# Mutating an antibody Fv against an XRE-family helix-turn-helix domain

An asparagine, with an amide that can both donate and accept hydrogen bonds, sits in a short loop between two helices of the target. That target is the XRE-family helix-turn-helix domain of a bacterial DNA-binding transcriptional regulator, and the binder is an antibody Fv.

Target sequence: MGNTFFKEKIRRLREDKKLTMEQLAAEVNVTKSRVNMWENNGTVPRPDVLLKLARFFQVTTDDLLGNIPTTEENMRLNSIQRNLKKLTDSDLERAEAAMKLIFSDIWEEDMEKEEHGKL

Starting Fv: VH: EVQLVESGGGLVQPGGSLRLSCAASGFDIDYNFIHWVRQAPGKGLEWVAYIDTGEGDKDYADSVKGRFTISADTSKNTAYLQMNSLRAEDTAVYYCARIRPSVITPDPSSYAYWGQGTLVTVSS VL: DIQMTQSPSSLSASVGDRVTITCRASQDISKYLAWYQQKPGKAPKLLIYSASSLQSGVPSRFSGSGSGTDFTLTISSLQPEDFATYYCQQNLSGKLTFGQGTKVEIK

Backbone model:
């Protein structure tokens, strides 16, 4: 099975630059088929190609692979996550409902994978 | 200095075979696309094939598919074009080229490099 | 495959003239276009890459413009050494394609 973080990260980085898969392939000197494997299968390329991607996107290979350094923001997110994991399923549902209410402008439902869905 | 040097051209009868070589110096062909481009006498440029030496991907023009095979030996810094079942319309100067720089190995002096070409003549 | 249509096929010009050559792609190729100059018996020489970027060592009288499907090479003041054939080339696809060429001749 592929690397799910890598495939989502590379797709996001490409879309943020407003590049097609073929255009990304041209920029980093690979075939379109290789970009398709990265973005749809989560195939992690050889280290030398991974360095091409890191250099092109001006990120680290750790960023591409999900080895995000601890920061104050990440520490808060990790702390929140740890405490939410202590909840029962019913308490987690109540917490989710409260967060949806508080952050309704930005909350995305994940049940149907809609690009533009109802709340 | 960067160079691409083609060799192996010559006179061959229809149905014959030739193997072209593209020796690179001044840069590493690994993790590069190496292309073959040909030009028939008095005609324009026609792409023939590429190899992505890093990932091994290859493709060919429809006019040569099934007859030509591109390959590379990165330990010798050399690409090859094996041409089989040659026809009169394959008569051309064959160039090898790197069309854009590798992101890993930045171009020291030029975005693209072309060899000086090798002549292949297919005639009875 | 991406088709490149180049215009004109040939032109006659005098030293000092402004020369414009156009190239049209059959589909959107963004900026992934190069211009080459070729003299008889020589390999193609890169002039312009990425539609408008001047290759190091190429005189500033050469310029490229365009994006998407329509591209132009301009020589602002033609010099004796500029009489040659010019090709556009897309490199969005690894299956490269070239325009048919524009021969620039002495009037």
């Amino acid at each position: 099975m592929g690397n799910t973080f890598f495939k989502e990260k590379i797709r996001r980085l490409r879309e943020d630059k407003k590049l097609t898969m073929e255009q990304l392939a041209a920029e980093v000197n690979v075939t379109k088929s290789r970009v398709n494997m990265w973005e749809n299968n989560g195939t992690v390329p050889r280290p030398d190609v991974l360095l091409k991607l890191a250099r092109f996107f001006q990120v680290t290979t750790d960023d591409l692979l999900g080895n995000i350094p601890t920061t104050e923001e990440n520490m808060r997110l990790n702390s929140i996550q740890r405490n939410l994991k202590k909840l029962t399923d019913s308490d987690l549902e109540r917490a989710e409902a409260a967060m949806k209410l508080i952050f309704s402008d930005i909350w995305e439902e994940d049940m149907e994978k809609e690009e533009h869905g109802k709340l | 200095e960067v160079q691409l040097v083609e060799s192996g051209g010559g006179l061959v009868q229809p149905g014959g075979s030739l193997r072209l070589s593209c020796a690179a110096s001044g840069f590493d062909i690994d993790y590069n696309f190496i292309h073959w481009v040909r030009q028939a006498p008095g005609k324009g440029l026609e792409w023939v094939a590429y190899i992505d030496t890093g990932e091994g991907d290859k493709d060919y023009a429809d006019s040569v598919k099934g007859r030509f095979t591109i390959s590379a030996d990165t330990s010798k810094n050399t690409a090859y074009l094996q041409m089989n079942s040659l026809r009169a319309e394959d008569t051309a100067v064959y160039y090898c080229a790197r069309i854009r720089p590798s992101v890993i190995t930045p171009d020291p002096s030029s975005y693209a490099y072309w060899g000086q070409g090798t002549l292949v003549t297919v005639s009875s | 495959d991406i088709q490149m249509t180049q215009s004109p096929s040939s032109l006659s010009a005098s030293v000092g003239d402004r020369v414009t050559i156009t190239c049209r792609a059959s589909q959107d190729i963004s900026k992934y276009l190069a211009w080459y100059q070729q003299k008889p018996g020589k390999a193609p020489k890169l002039l312009i890459y990425s539609a408008s970027s001047l290759q190091s060592g190429v005189p500033s009288r050469f310029s490229g413009s365009g994006s998407g499907t329509d591209f132009t090479l301009t020589i602002s003041s033609l010099q004796p050494e500029d009489f040659a054939t010019y090709y556009c080339q897309q490199n969005l696809s690894g299956k490269l394609t070239f325009g048919q060429g524009t021969k620039v001749e002495i009037k």

Every structure and binding outcome here is computed, and none is measured. Numbering runs sequentially along each chain. Binder residues are marked heavy or light, and unmarked residues belong to the target. Each candidate is built on and compared with the reference, meaning the best design so far.

## Heavy F33Y and heavy V103Q

The first candidate adds a hydroxyl to heavy F33 in CDR-H1 and replaces heavy V103 in CDR-H3 with a polar glutamine. The starting Fv has no reliable placement on the target, so neither old residue has known contacts.

The calculation disfavors the pair, and the start remains the reference. The candidate's placement is also uncertain, leaving no structural explanation.

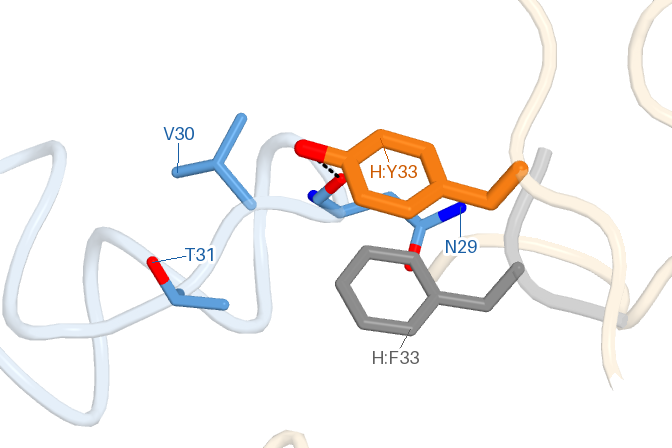
Heavy F33Y with target N29, V30 and T31, showing the old side chain in gray, the new one in orange and target residues in blue. The close-ups each come from a single predicted structure, whose polar contacts are dashed; the text follows the consensus of the predictions, so the two can differ.

## Heavy Y50N and light Y32D

Tyrosines in CDR-H2 and CDR-L1, neither with an assignable partner, give way to smaller polar residues.

This candidate is disfavored and dropped. It still has no dependable docking, so any cost of losing aromatic surface is only a guess.

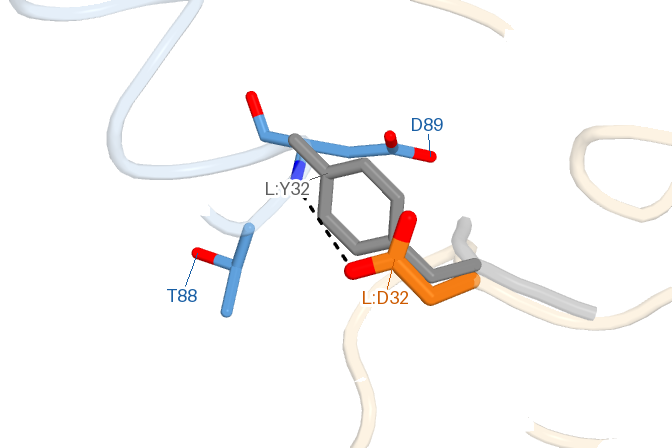
Light Y32D with target T88 and D89, with the old binder overlaid on the new pose.

## Heavy S102Y and light Y32E

Here CDR-H3 gains a bulky ring, while CDR-L1 trades one for a carboxylate. The old residues' contacts are again undefined.

The calculation prefers the reference. No trustworthy binding mode emerges to say which mutation is responsible.

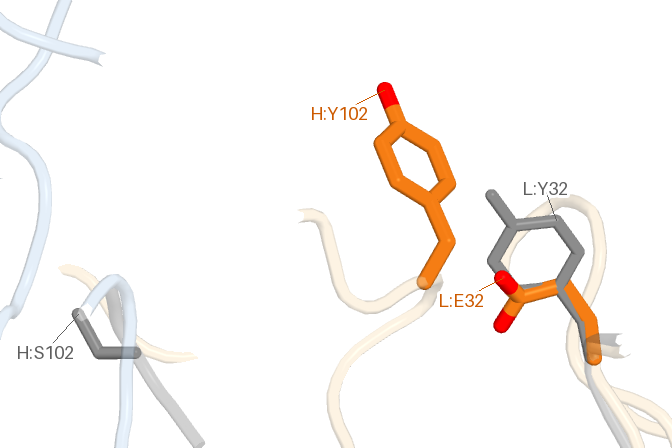
Light Y32E and heavy S102Y, with the old binder overlaid on the new pose and no target residue near enough to draw.

## Heavy P101R and heavy S102G

Adjacent CDR-H3 residues, both without established contacts, change together: a rigid proline becomes arginine, and a serine loses its side chain.

The pair is favored and becomes the reference, now with a defined pose. Heavy R101 rests against A26 and hydrogen-bonds to the V30 backbone, while heavy G102 bonds to A26 backbone to backbone. Helix ends often expose carbonyls, and a more flexible loop carrying a long donor plausibly reaches this one better. The credit belongs to the pair.

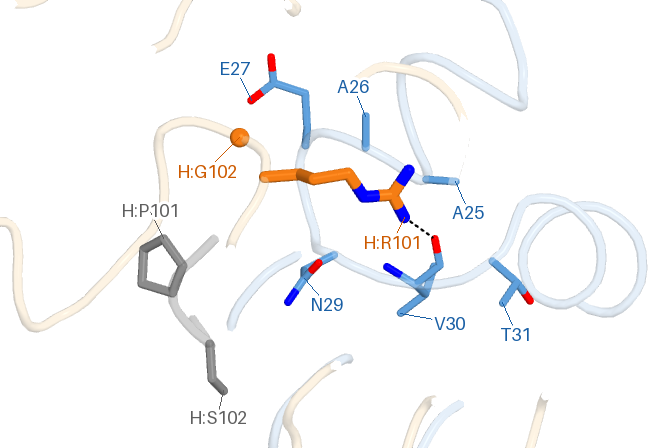
Heavy P101R and heavy S102G with target A26, E27, N29 and V30, with the old binder overlaid on the new pose.

## Heavy E55D and heavy V103I

Heavy E55 in CDR-H2 lies against R34 and R46, forms salt bridges with them, and bonds to R34 through its backbone. Heavy V103 only grazes E27. The acid gets one carbon shorter and the hydrophobe one carbon larger.

The calculation favors this, and both mutations carry forward. Heavy D55 keeps the same contacts, heavy D52 gains a salt bridge to R46, and the backbones of heavy I103 and heavy I104 bond to E27. Heavy I104 leaves K52, and light K31 loses its salt bridge to E27. The shorter acid may let the loop settle around the arginines, though its effect is not isolated.

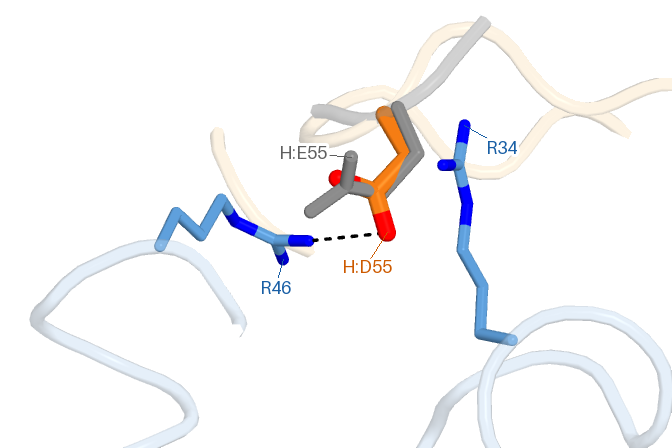
Heavy E55D with target R34 and R46.

## Heavy D55E and heavy I104S

This candidate lengthens the acid that engages R34 and R46. It also puts serine in place of heavy I104, which contacts E27 and F56 and bonds to E27 through its backbone.

It is disfavored, so neither mutation stays. Heavy E55 still pairs with R34, but it and heavy D52 both lose R46. Heavy S104 bonds to the E27 backbone and gives up F56, and heavy Y31 leaves D48. These losses probably outweigh gains elsewhere, such as the restored light K31 salt bridge.

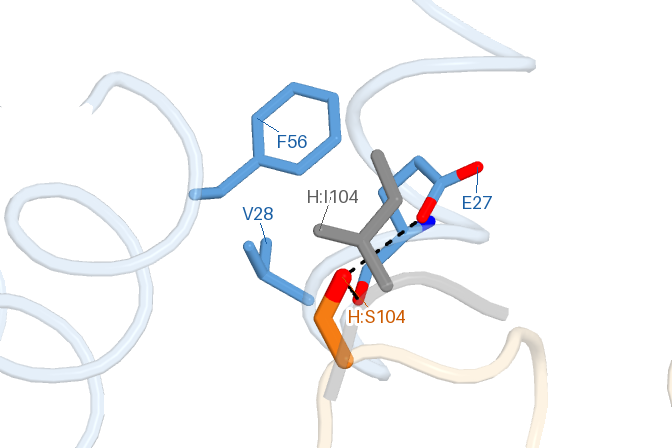
Heavy I104S with target E27, V28 and F56, with the old binder overlaid on the new pose.

## Heavy F33P and light G94H

Heavy F33, whose ring covers N29, V30 and T31, shrinks to proline. Light G94 in CDR-L3, which has no consistent contact, grows to histidine.

The candidate is favored and takes over as the reference. Heavy P33 touches just N29, and light H94 picks up T31. N29 also gains hydrogen bonds with heavy R101 and the heavy I99 backbone. One reading is that removing the phenyl ring lets CDR-H3 close around the asparagine while the histidine covers the threonine.

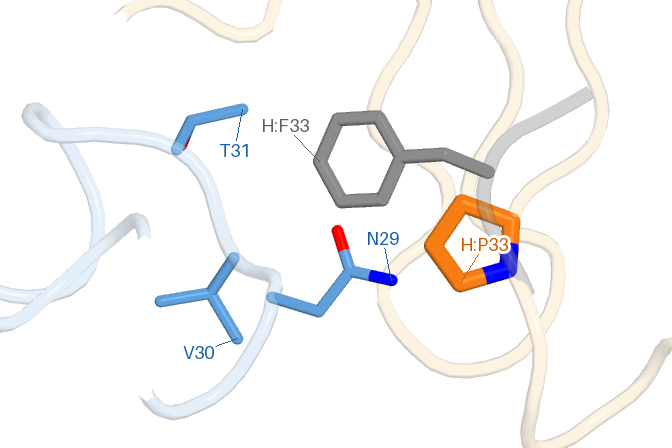
Heavy F33P with target N29, V30 and T31.

## Heavy R100E

A single mutation reverses the charge of a CDR-H3 residue that merely brushes N29.

The calculation favors the reversal, and it is kept. Heavy E100 is just as marginal a contact, but heavy R101 now lies against N29 and light K31 pairs with E27 again. Heavy I103 and heavy I104 lose their hydrogen bonds to E27. These mixed changes do not clearly explain the gain, although an acid may better suit the nearby K52.

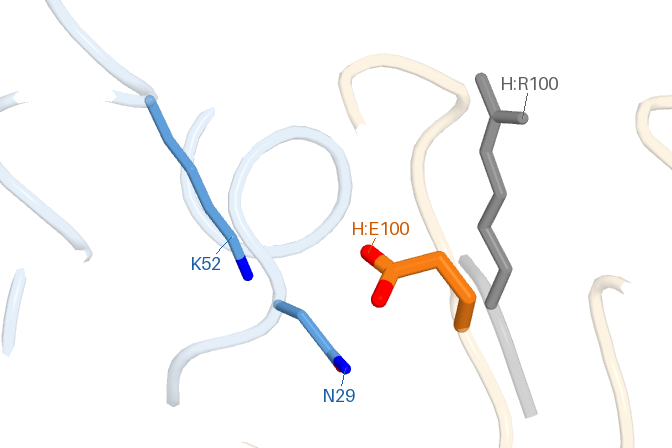
Heavy R100E with target N29 and K52.

## Heavy I104S and light N91L

Heavy I104, now resting on R55 and F56, becomes serine. Light N91, at the fringe of A26, becomes leucine.

This combination is favored, making it the new reference. Heavy S104 bonds to the E27 backbone while touching F56, and the heavy I103 backbone regains E27 as light K31 loses it. Light L91 remains peripheral. The same serine was disfavored alongside heavy D55E, so either its value depends on context or the accompanying mutations drive the outcomes.

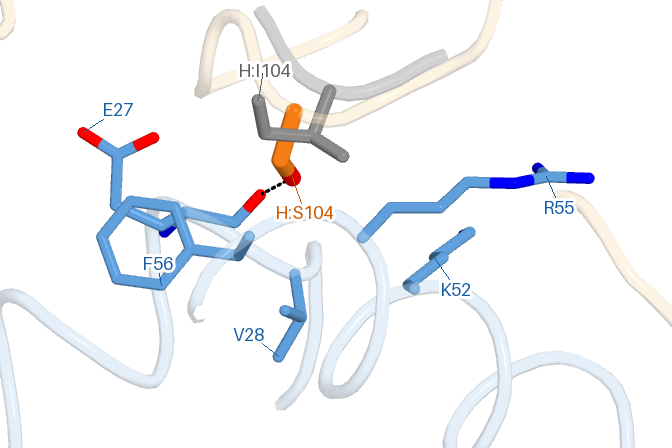
Heavy I104S with target E27, V28, K52, R55 and F56.

## Heavy D57E and heavy I103N

Heavy D57, which sits against T31 and forms a salt bridge with R34, is lengthened. Heavy I103, whose backbone bonds to E27, turns polar.

The calculation is about indifferent, and the reference stands. Heavy E57 exchanges the salt bridge for a hydrogen bond to T31 and packing against R34. Heavy N103 loses the E27 bond, while light K31 recovers its salt bridge there. The gains and losses appear to cancel.

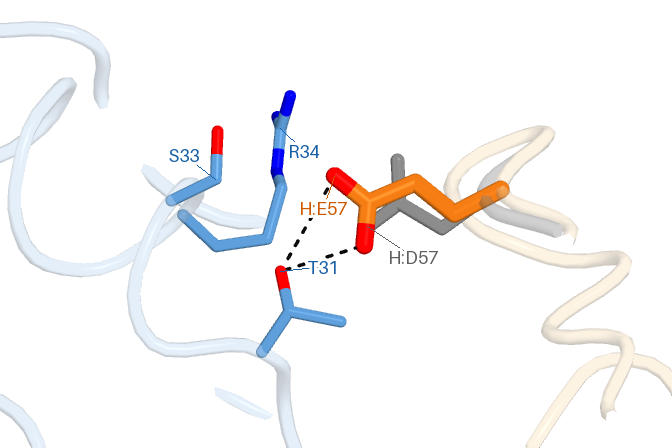
Heavy D57E with target T31, S33 and R34.

## Heavy P33H

The proline lying against N29 is replaced by histidine.

The mutation is disfavored and discarded. Heavy H33 keeps the contact and even adds a hydrogen bond to the N29 backbone, but heavy S104 moves from F56 to K52. Proline's compactness or backbone restraint may be worth more than that bond, which would also fit the earlier gain when phenylalanine was removed.

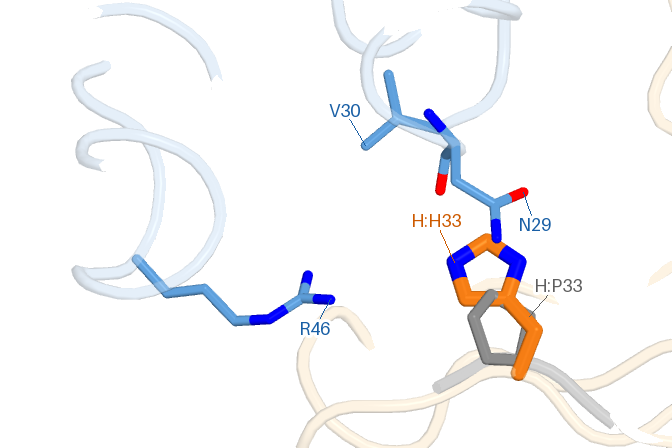
Heavy P33H with target N29, V30 and R46.

## Heavy I99N and heavy G102M

Both old residues hydrogen-bond through their backbones, heavy I99 to N29 and heavy G102 to A26. The first becomes polar, and the second acquires a long side chain.

The calculation strongly disfavors this candidate, and the reference holds. The pose shifts, those bonds disappear, and heavy M102 lands on K52. Heavy P33 comes off N29, and the bonds from heavy R101 to N29 and heavy I103 to E27 break. There is probably no room for methionine against the helix end, though heavy I99N may share the blame.

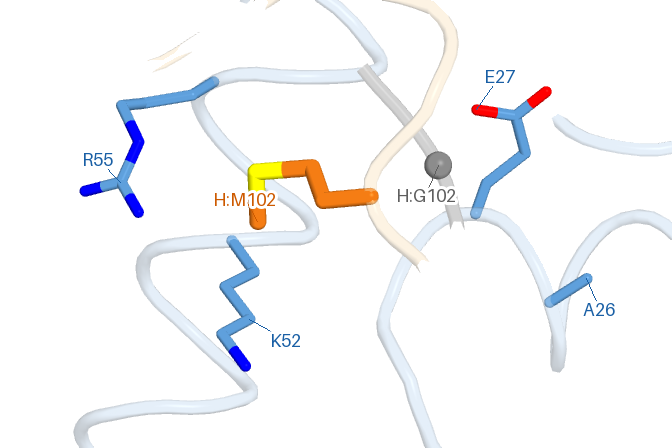
Heavy G102M with target A26, E27, K52 and R55.

## Heavy D52L and heavy D55S

These mutations neutralize acids in CDR-H2, where heavy D52 pairs with R46 and heavy D55 with R34 and R46.

The pair is disfavored and set aside. Heavy L52 scarcely reaches N29, and heavy S55 retains only its backbone bond to R34. R46 finds heavy D30, heavy Y31 and heavy G54 instead, which apparently fails to replace the lost charge pairing. CDR-H3 also loses contacts with E27 and F56.

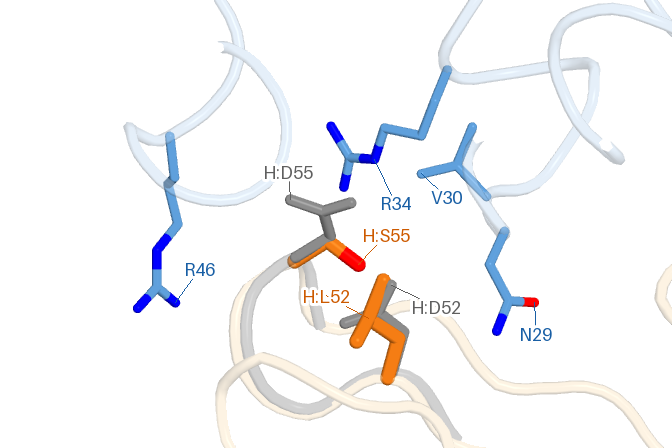
Heavy D55S and heavy D52L with target N29, V30, R34 and R46.

## Heavy D55E and light H94Q

The acid bridging R34 and R46 is extended, and the histidine covering T31 becomes glutamine.

The calculation comes down against this candidate, so the reference is unchanged. Heavy E55 keeps its salt bridges, but light Q94 only skims N29, V30 and T31, and heavy Y50 comes off T31. Poorer packing around that threonine is a plausible cost, though the longer acid may contribute.

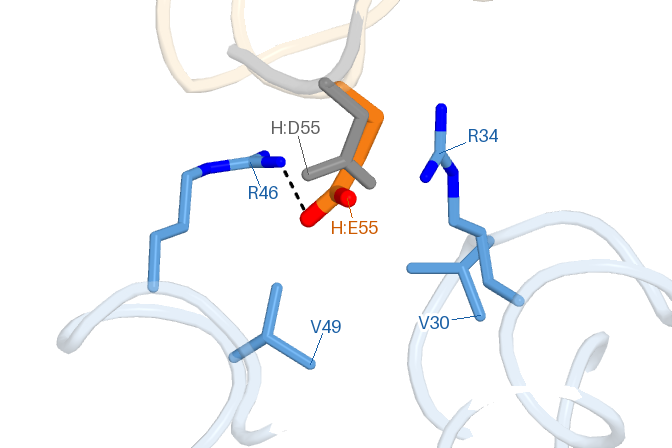
Heavy D55E with target V30, R34, R46 and V49.

## Heavy D55E and light L91A

The same extension at R34 and R46 is now paired with trimming light L91, which has only a glancing contact with A26.

This too is disfavored and not kept. Heavy E55 holds the arginines and light A91 stays marginal, while heavy I103 loses its backbone bond to E27. The contacts explain little more. Every return to glutamate is disfavored, suggesting that aspartate fits better, but each comes with a second mutation.

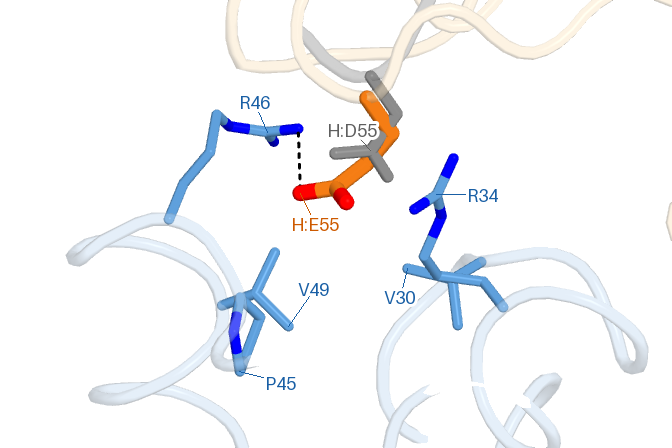
Heavy D55E with target V30, R34, P45, R46 and V49.

## The resulting design and what the target wants

The best design overall is the reference established by heavy I104S and light N91L, and the calculation favors it over the start by a large margin. It carries heavy F33P, E55D, R100E, P101R, S102G, V103I and I104S, plus light N91L and G94H. Its interface is predicted with confidence.

Final Fv: VH: EVQLVESGGGLVQPGGSLRLSCAASGFDIDYNPIHWVRQAPGKGLEWVAYIDTGDGDKDYADSVKGRFTISADTSKNTAYLQMNSLRAEDTAVYYCARIERGISTPDPSSYAYWGQGTLVTVSS VL: DIQMTQSPSSLSASVGDRVTITCRASQDISKYLAWYQQKPGKAPKLLIYSASSLQSGVPSRFSGSGSGTDFTLTISSLQPEDFATYYCQQLLSHKLTFGQGTKVEIK

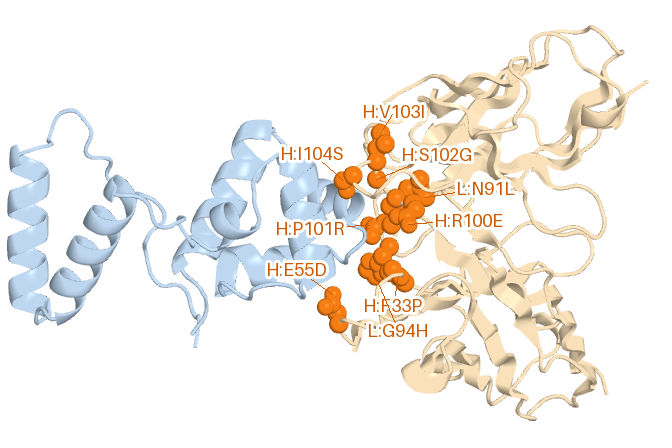
The whole final complex, with the target in pale blue, the binder in pale orange and side chains that differ from the start as orange spheres.

The predictions favor a CDR-H3 that hydrogen-bonds closely along the helix end and loop from A26 to V30. Arginine at heavy 101 engages N29 and the V30 backbone, glycine at heavy 102 meets A26, and the backbones of heavy 99 and 103 reach N29 and E27. Serine can serve at heavy 104, beside F56. Single mutations support glutamate over arginine at heavy 100 and proline over histidine at heavy 33.

Around that core, the predictions favor acids facing R34 and R46, supplied by aspartates at heavy 52, 55 and 57, with glutamate apparently tolerated at heavy 57. Rings at heavy 50 and light 94 cover T31. At the edges, light Y32 lies along Q23, A26 and E27, light L92 meets E22 and Q23, and heavy Y31 rests on D48.

The changes to avoid for predicted binding are bulk at heavy 102, neutralizing heavy 52 and 55, lengthening heavy 55, and uncovering T31. Each of those warnings rests on paired mutations, so the individual causes remain inferences.